Side-chain swaps in a minibinder designed against RsfS

The target was the bacterial ribosomal silencing factor RsfS.

Target sequence: MKKDEFNLILEDLHKRRIPGEIKKTVQILLDKKAEKITVLKLKGLSEMTDYLVICSGNSARQNKALADAVKDNLKKELQLQPLGCEGEKLSEWILVDYVDFIINIFSADWRKKFSLEKLWMDAKRYDFSPDF

Starting binder sequence: MKEVIERIEELKELAKKNGFESITKMLQMLGEAAEIVQNSDEYSEKDKEDMKEFLEGVAKMIGKKLEKQIKKKKENQ

The two are predicted to dock like this:
């Protein structure tokens, strides 16, 4: 990602009307070079959570590293710990439950097969990654 | 994996019976994931066990959220 594209994405992120904890999560994912970062607003559509944060790494190893980075940074900076975390052993789909939002880190194959974007196509959607 | 699929189906029926459509949709997708893993030749036995553990954990998480929502609904009646 070119530096200019990264800064434009950060500027767009900071302008959006989404909760600060979610903005921080997206920032961490951007810094760690997660791909296809999508936020879905489920407030008013689901009793499960208010927001989904969806992203992908290039490998199972990167998926695990993304989950660790989010958990470590949210704990350090916001004193926020997840209610639960599932899927780290295989890292094809890692789910981190922060109650008001849930982070989903998918491999490319699993993201295509189990597209939360398609399941929630009526939700307001924000994308924070290059268009290419 | 048969036990996980049965548990997901039980939770799905409970969600449907109580009118929680969004939770029902999530459980349907989770069940489809479980069947794909069960029937796959791509995964080692260790990978299948790791995925079973994941699916059990997510089902428990959804189950707790569902129970909370059912209790909340009854208290408001």
């Amino acid at each position: 990602m070119k530096k200019d594209e990264f800064n434009l994405i950060l500027e767009d992120l900071h302008k959006r009307r989404i909760p600060g904890e979610i903005k921080k999560t997206v920032q961490i994912l951007l810094d760690k070079k997660a791909e296809k970062i999508t936020v879905l607003k489920l407030k008013g559509l689901s009793e499960m959570t208010d927001y989904l944060v969806i992203c992908s790494g290039n490998s199972a190893r990167q998926n695990k590293a993304l989950a660790d980075a989010v958990k470590d940074n949210l704990k350090k900076e916001l004193q926020l710990q997840p209610l639960g975390c599932e899927g780290e052993k295989l890292s094809e789909w890692i789910l981190v439950d922060y109650v008001d939002f849930i982070i989903n880190i998918f491999s490319a194959d699993w993201r295509k097969k189990f597209s939360l974007e398609k399941l929630w196509m009526d939700a307001k959607r924000y994308d924070f990654s290059p268009d290419f | 994996m048969k036990e996980v699929i049965e548990r997901i189906e039980e939770l799905k029926e409970l969600a449907k019976k109580n009118g929680f459509e969004s939770i029902t949709k999530m459980l349907q997708m989770l069940g489809e994931a479980a069947e794909i893993v069960q029937n796959s030749d791509e995964y080692s036995e260790k990978d299948k066990e790791d995925m079973k553990e994941f699916l059990e954990g997510v089902a428990k998480m959804i189950g707790k959220k569902l129970e909370k929502q059912i209790k909340k609904k009854k208290e408001n009646q």

All structures and outcomes below were computed rather than measured, and remain unverified predictions.

The binder swap Ala33Trp produced weaker predicted binding than the starting sequence. In helix 2, Ala33 had rested against target Phe114, and the much larger indole reached target Trp110 as well. However, binder Ile36 lost Phe114, Val37 lost Trp110 and Met29 lost target Trp93, suggesting that the ring crowded out its neighbours. The swap was discarded.

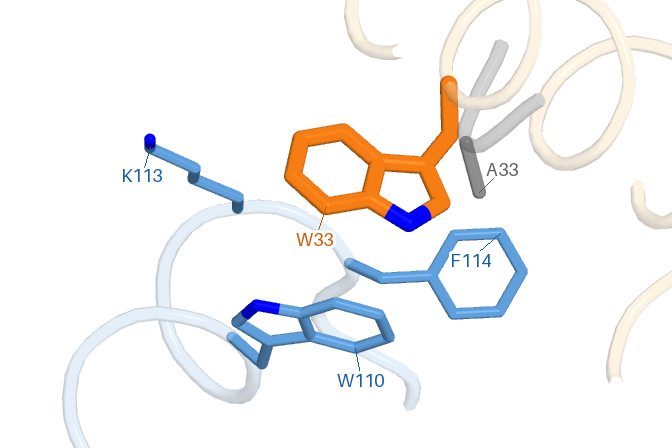
Ala33Trp with target Trp110, Lys113 and Phe114, showing the old side chain in gray, the new one in orange and target residues in blue. Only one of the repeated predictions is pictured each time, with dashes for its possible hydrogen bonds; the text goes by what most predictions agree on, which may be fewer bonds.

Met29Asp with Val37Trp lowered the predicted affinity. Met29, in helix 2, had lain among target Trp93, Phe114, Leu116 and Leu119, whereas aspartate only grazed Phe114. Trp37 met target Trp110 as valine had, and binder Ser22 lost its hydrogen bonds to target Ser46 and Glu47. A carboxylate is a poor match for such a nonpolar patch, though its effect was not isolated. Neither swap was kept.

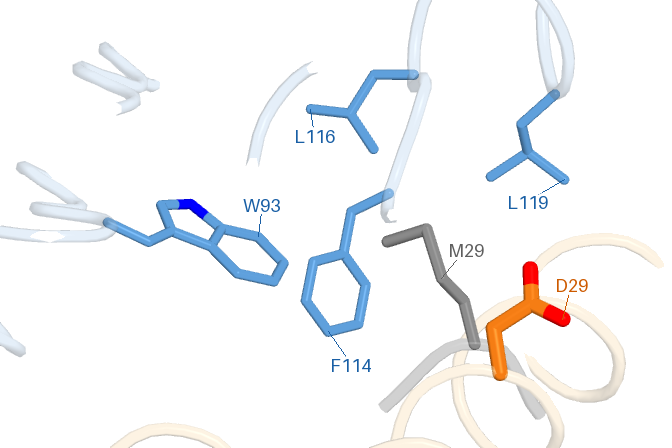
Met29Asp with target Trp93, Phe114, Leu116 and Leu119.

The Asp47Gln substitution enhanced the computed affinity, and this mutant became the parent sequence. Both side chains, near the start of binder helix 3, touched target Leu90, so the contacts did not explain the gain. A neutral amide may be easier to accommodate beside a leucine than a carboxylate is.

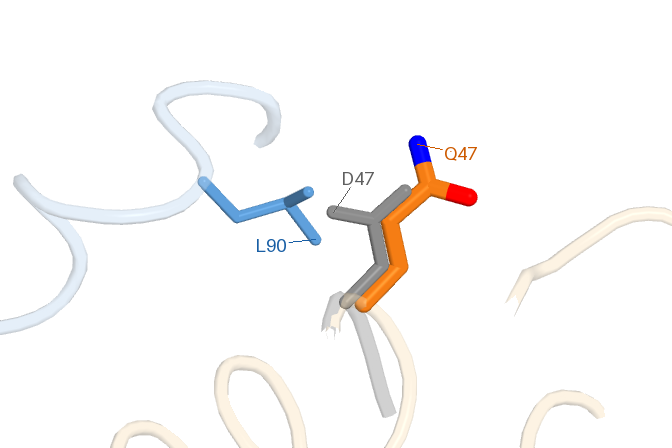
Asp47Gln with target Leu90.

Predicted binding improved after Met29Phe and Lys65Arg, and both entered the parent sequence. Phe29 retained methionine's contacts with target Trp93, Phe114 and Leu116 and also reached Leu119. In helix 3, Arg65 kept lysine's salt bridge to target Asp97 and its packing against Met48, while adding a hydrogen bond to the Met48 backbone. The broad ring and the guanidinium, with its several hydrogen-bond donors, could each have contributed.

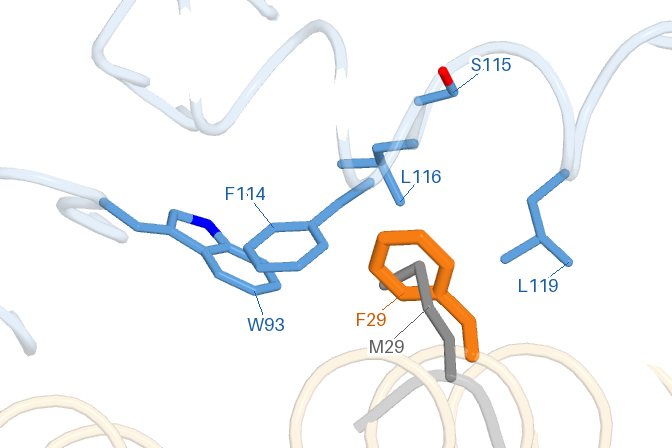
Met29Phe with target Trp93, Phe114, Ser115, Leu116 and Leu119.

For Leu30Met combined with Ile62Tyr, modelled binding worsened greatly, and the pair was dropped. Met30 in helix 2 settled against target Trp93, which leucine had only brushed. Tyr62 in helix 3 touched target Met48 as isoleucine had, but binder Val58 lost target Leu95. The bulky tyrosine may have disturbed the seating of helix 3, although the contacts hardly accounted for so large a decline.

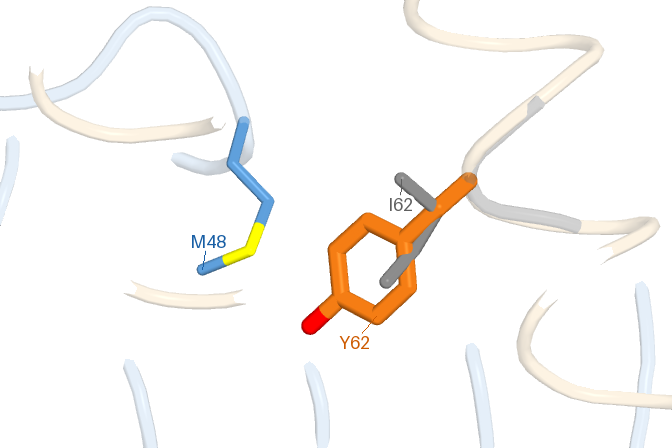
Ile62Tyr with target Met48.

The predicted effect of Phe29Thr on binding was negative, so phenylalanine stayed. Threonine made only glancing contact with target Leu119 and gave up Trp93, Phe114 and Leu116. Binder Met51 also lost target Trp93, and Phe54 lost Leu95. Because this swap was made alone, it supported the inference that position 29 needed a large nonpolar side chain to fill the patch.

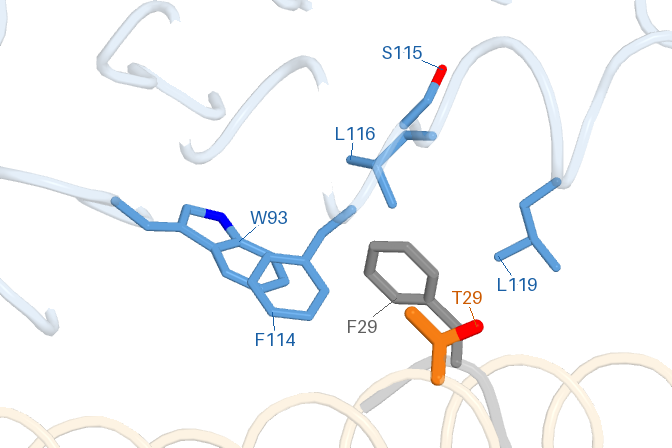
Phe29Thr with target Trp93, Phe114, Ser115, Leu116 and Leu119.

Lys25Tyr together with Tyr43Met left predicted binding essentially unaltered, and the parent sequence was retained. In helix 2, tyrosine made less contact with target Leu119 than lysine had. Met43, in the loop between helices 2 and 3, preserved tyrosine's contact with target Trp110 and added Lys113. Either both positions were tolerant, or a loss at one offset a gain at the other.

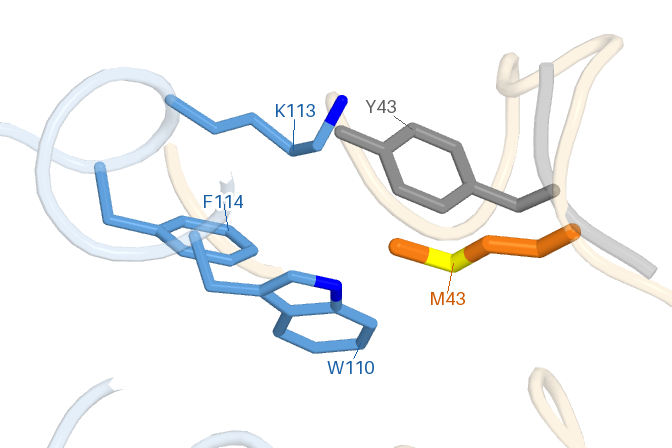
Tyr43Met with target Trp110, Lys113 and Phe114.

Ile62Val with Arg65Phe lowered the modelled affinity and was not carried forward. The smaller Val62 still reached target Met48. Phe65 lay against target Glu47 and Met48, but its ring could form neither the salt bridge to Asp97 nor the hydrogen bond to the Met48 backbone. These polar losses were a plausible cause, though the valine may have shared in the effect.

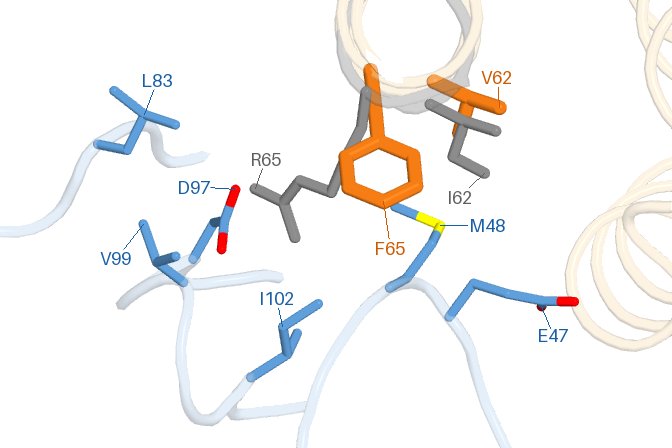
Arg65Phe and Ile62Val with target Glu47, Met48, Leu83, Asp97, Val99 and Ile102.

The Arg65Asn substitution sharply reduced predicted affinity for the target and was rejected. Asparagine still touched target Met48, but the backbone hydrogen bond and the salt bridge to Asp97 disappeared. No contacts changed elsewhere. Polarity alone thus appeared insufficient at position 65, where the target seemed to favor a long side chain with a positive tip.

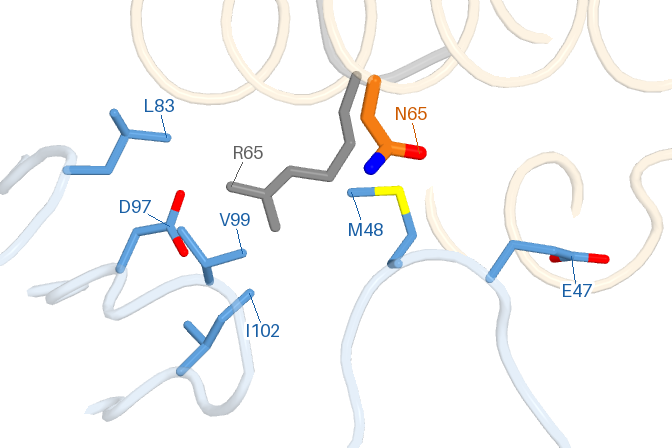
Arg65Asn with target Glu47, Met48, Leu83, Asp97, Val99 and Ile102.

Computed binding was much reduced after Phe54His and Arg65Tyr, and neither was kept. Phe54, in helix 3, had covered target Glu86, Gly87, Trp93 and Leu95. The smaller, more polar histidine hydrogen-bonded to the Trp93 backbone but lost Glu86 and Leu95. Tyr65 bonded to the backbones of target Glu47 and Met48 but lacked the Asp97 salt bridge, and the binder shifted on the target. The new hydrogen bonds apparently could not replace the lost packing and charge pairing.

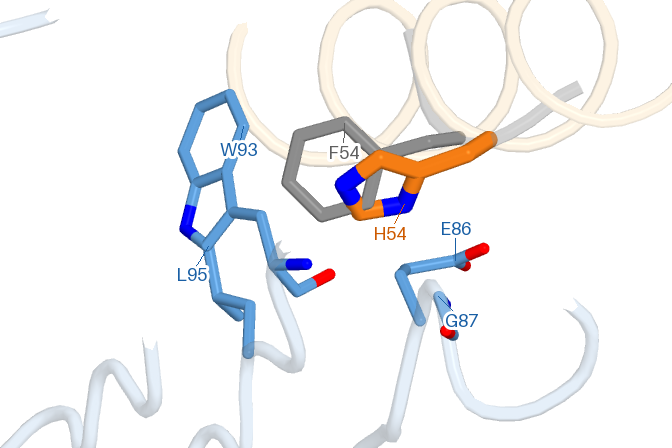
Phe54His with target Glu86, Gly87, Trp93 and Leu95.

With Asp50Met and Arg65Phe, predicted binding worsened severely, and the parent sequence stood. The mutant could not be placed reliably on the target, so no new contacts could be assigned. Asp50 in helix 3 had only skimmed target Lys89 and Leu90, whereas Arg65 had supplied the salt bridge to Asp97. Phe65 had allowed a defined complex in an earlier mutant, so losing arginine may not have been the whole explanation.

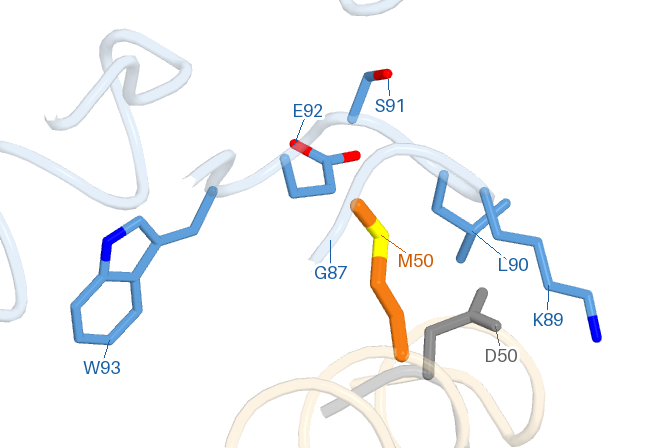
Asp50Met, with the mutant laid onto the parent's pose, beside target Gly87, Lys89, Leu90, Ser91, Glu92 and Trp93.

The modelled effect of Phe20Asn with Val58Lys was strongly negative, and both were discarded. In the loop before helix 2, asparagine kept little of the contact that Phe20 had made with target Glu47. Lys58 in helix 3 retained valine's contacts with target Glu86 and Leu95 and reached Trp93, but formed no salt bridge with the glutamate. An unpaired charge beside nonpolar residues may have been costly, as may the loss of the ring.

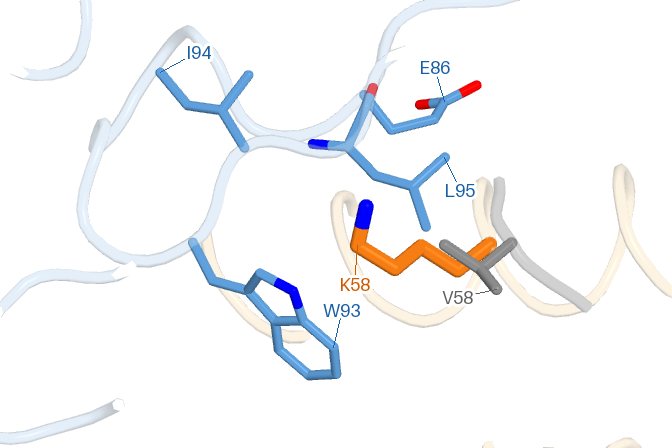
Val58Lys with target Glu86, Trp93, Ile94 and Leu95.

Phe20Asp combined with Arg65Lys produced weaker computed binding and was not adopted. Lys65 reproduced arginine's interactions with target Met48 and Asp97, including the backbone hydrogen bond. Asp20 made no stable contact, replacing a ring beside target Glu47 with a like charge. Binder Met26 also lost target Trp120, as it had in the Asn20 mutant, and Ile62 lost Met48. This pointed toward position 20 without clearing the lysine.

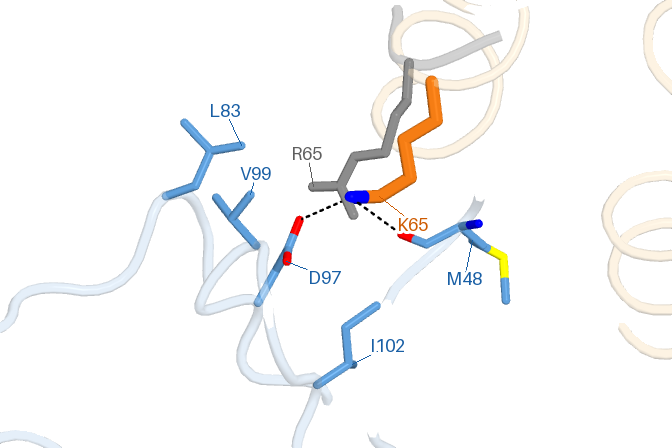
Arg65Lys with target Met48, Leu83, Asp97, Val99 and Ile102.

Phe29Ile with Val37Lys lowered the predicted affinity steeply, leaving the parent sequence in place. Ile29 held target Trp93, Phe114 and Leu119 but no longer reached Leu116. Val37 in helix 2 had lightly touched target Phe114, whereas lysine lay against Trp110 and brought its positive charge close to target Lys113. Incomplete filling of the patch and charge repulsion were both plausible causes.

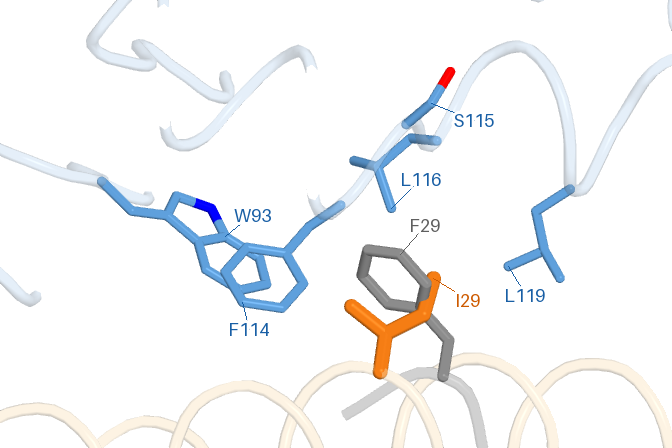
Phe29Ile with target Trp93, Phe114, Ser115, Leu116 and Leu119.

The Lys25Trp and Gln47Lys substitutions together greatly reduced the modelled affinity and were dropped. Trp25 contacted target Leu119 as lysine had. Lys47 pressed more closely against target Leu90 than glutamine and formed a salt bridge with Glu92. Elsewhere, binder Met51 lost target Trp93, Phe54 lost Leu95 and Ile36 lost Lys113. The new charge pair may have come at the expense of central packing, but the swaps could not be separated.

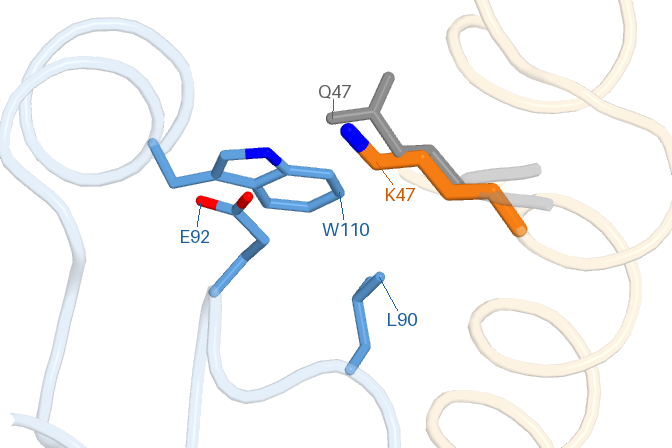
Gln47Lys with target Leu90, Glu92 and Trp110.

Predicted binding was reduced after Ile23Ser and Gly57Asn, so neither was retained. Near the start of helix 2, Ser23 exchanged isoleucine's packing against target Met48 for hydrogen bonds to Glu47. Asn57 in helix 3 hydrogen-bonded to target Glu86, which glycine had scarcely approached, while binder Val58 lost that residue. The added bonds must compete with water, and probably did not repay the lost nonpolar contact.

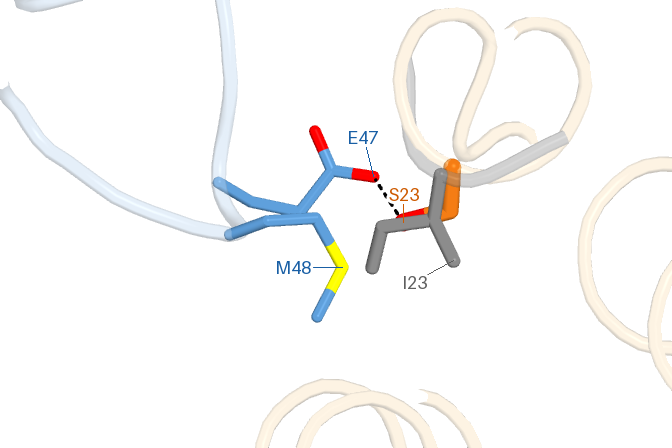
Ile23Ser with target Glu47 and Met48.

For Leu30Tyr with Asp50Leu, computed binding improved, and this mutant became the parent sequence. Tyr30 rested against target Trp93, and Leu50 against Lys89 and Leu90, where the earlier residues had made only marginal contact. Binder Phe29 gained target Ser115 and Val37 gained Trp110, although Val58 lost Glu86 and Leu95. Fuller nonpolar coverage was a likely reason, but neither swap could be credited alone. Methionine at position 30 had also reached Trp93, in a mutant that fared far worse.

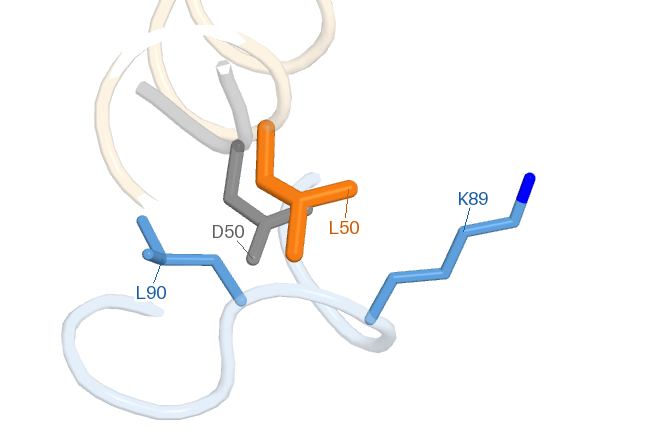
Asp50Leu with target Lys89 and Leu90.

The predicted effect of Ile36Val with Phe54Met was strongly negative, and the pair was rejected. Val36 in helix 2 kept isoleucine's contact with target Phe114. Met54 retained target Glu86, Gly87 and Trp93 but, like histidine earlier, missed Leu95. Binder Val37 also lost Phe114, and Met61 lost target Ile102. A flexible methionine probably covered this strand surface less well than a flat ring, though the shortening at position 36 may also have mattered.

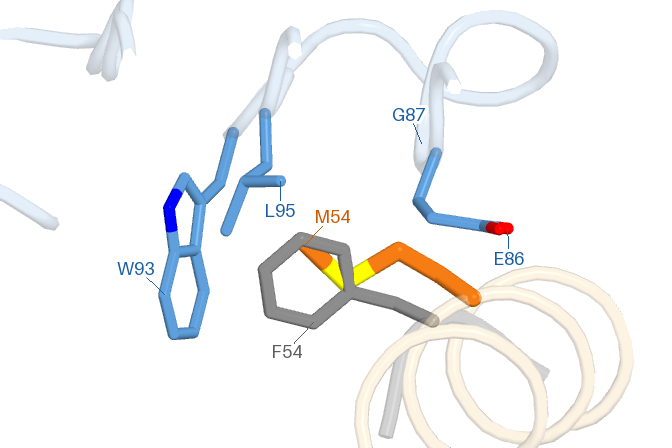
Phe54Met with target Glu86, Gly87, Trp93 and Leu95.

Ile23Leu together with Val37Ala produced weaker predicted binding and was not kept. Leu23 preserved the contact with target Met48 and added Glu47. Ala37 made no lasting contact, whereas valine had touched both target Trp110 and Phe114. Uncovering these aromatic residues seemed the likelier cause, although leucine was not tested separately.

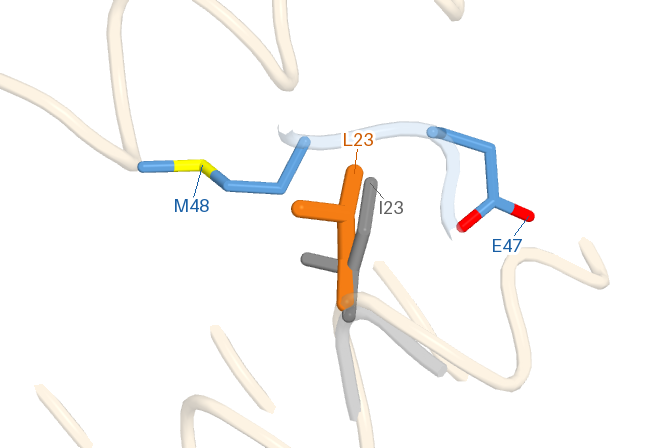
Ile23Leu with target Glu47 and Met48.

The best design overall carried Met29Phe, Leu30Tyr, Asp47Gln, Asp50Leu and Lys65Arg. It was predicted to bind far better than the starting binder, with a confidently modelled interface.

Final binder sequence: MKEVIERIEELKELAKKNGFESITKMLQFYGEAAEIVQNSDEYSEKQKELMKEFLEGVAKMIGKRLEKQIKKKKENQ

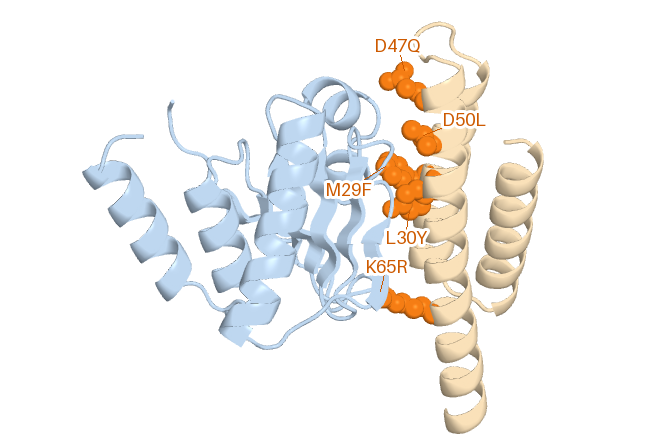
The final complex, with the target in pale blue, the binder in pale orange and side chains that differ from the start as orange spheres.

Taken together, the predictions favored broad nonpolar coverage of RsfS by binder helices 2 and 3. Position 29 called for a large hydrophobic residue, with phenylalanine spanning target Trp93, Phe114, Leu116 and Leu119. Phenylalanine was also preferred at 54, over target Trp93 and Leu95, and at 20, beside Glu47, though that evidence came from paired swaps. Tyr30 against target Trp93 and Leu50 against Lys89 and Leu90 were favored as a pair, and glutamine was preferred to aspartate at 47. Ala33, Ile36 and Val37 provided a compact nonpolar surface for target Phe114 and Trp110, while Ile23 and Ile62 covered Met48.

The clearest polar preference was for a long, positive side chain at 65, where arginine paired with target Asp97 and bonded to the Met48 backbone. The best design also retained hydrogen bonds from Ser22 to target Ser46 and Glu47, and a salt bridge from Glu53 to target Lys89, although neither position was varied. The predictions disfavored tryptophan at 33, a small polar residue at 29 and loss of the charge at 65. Less certainly, they argued against lysine at 37 or 58, tyrosine at 62, and trading nonpolar packing for additional hydrogen bonds or salt bridges.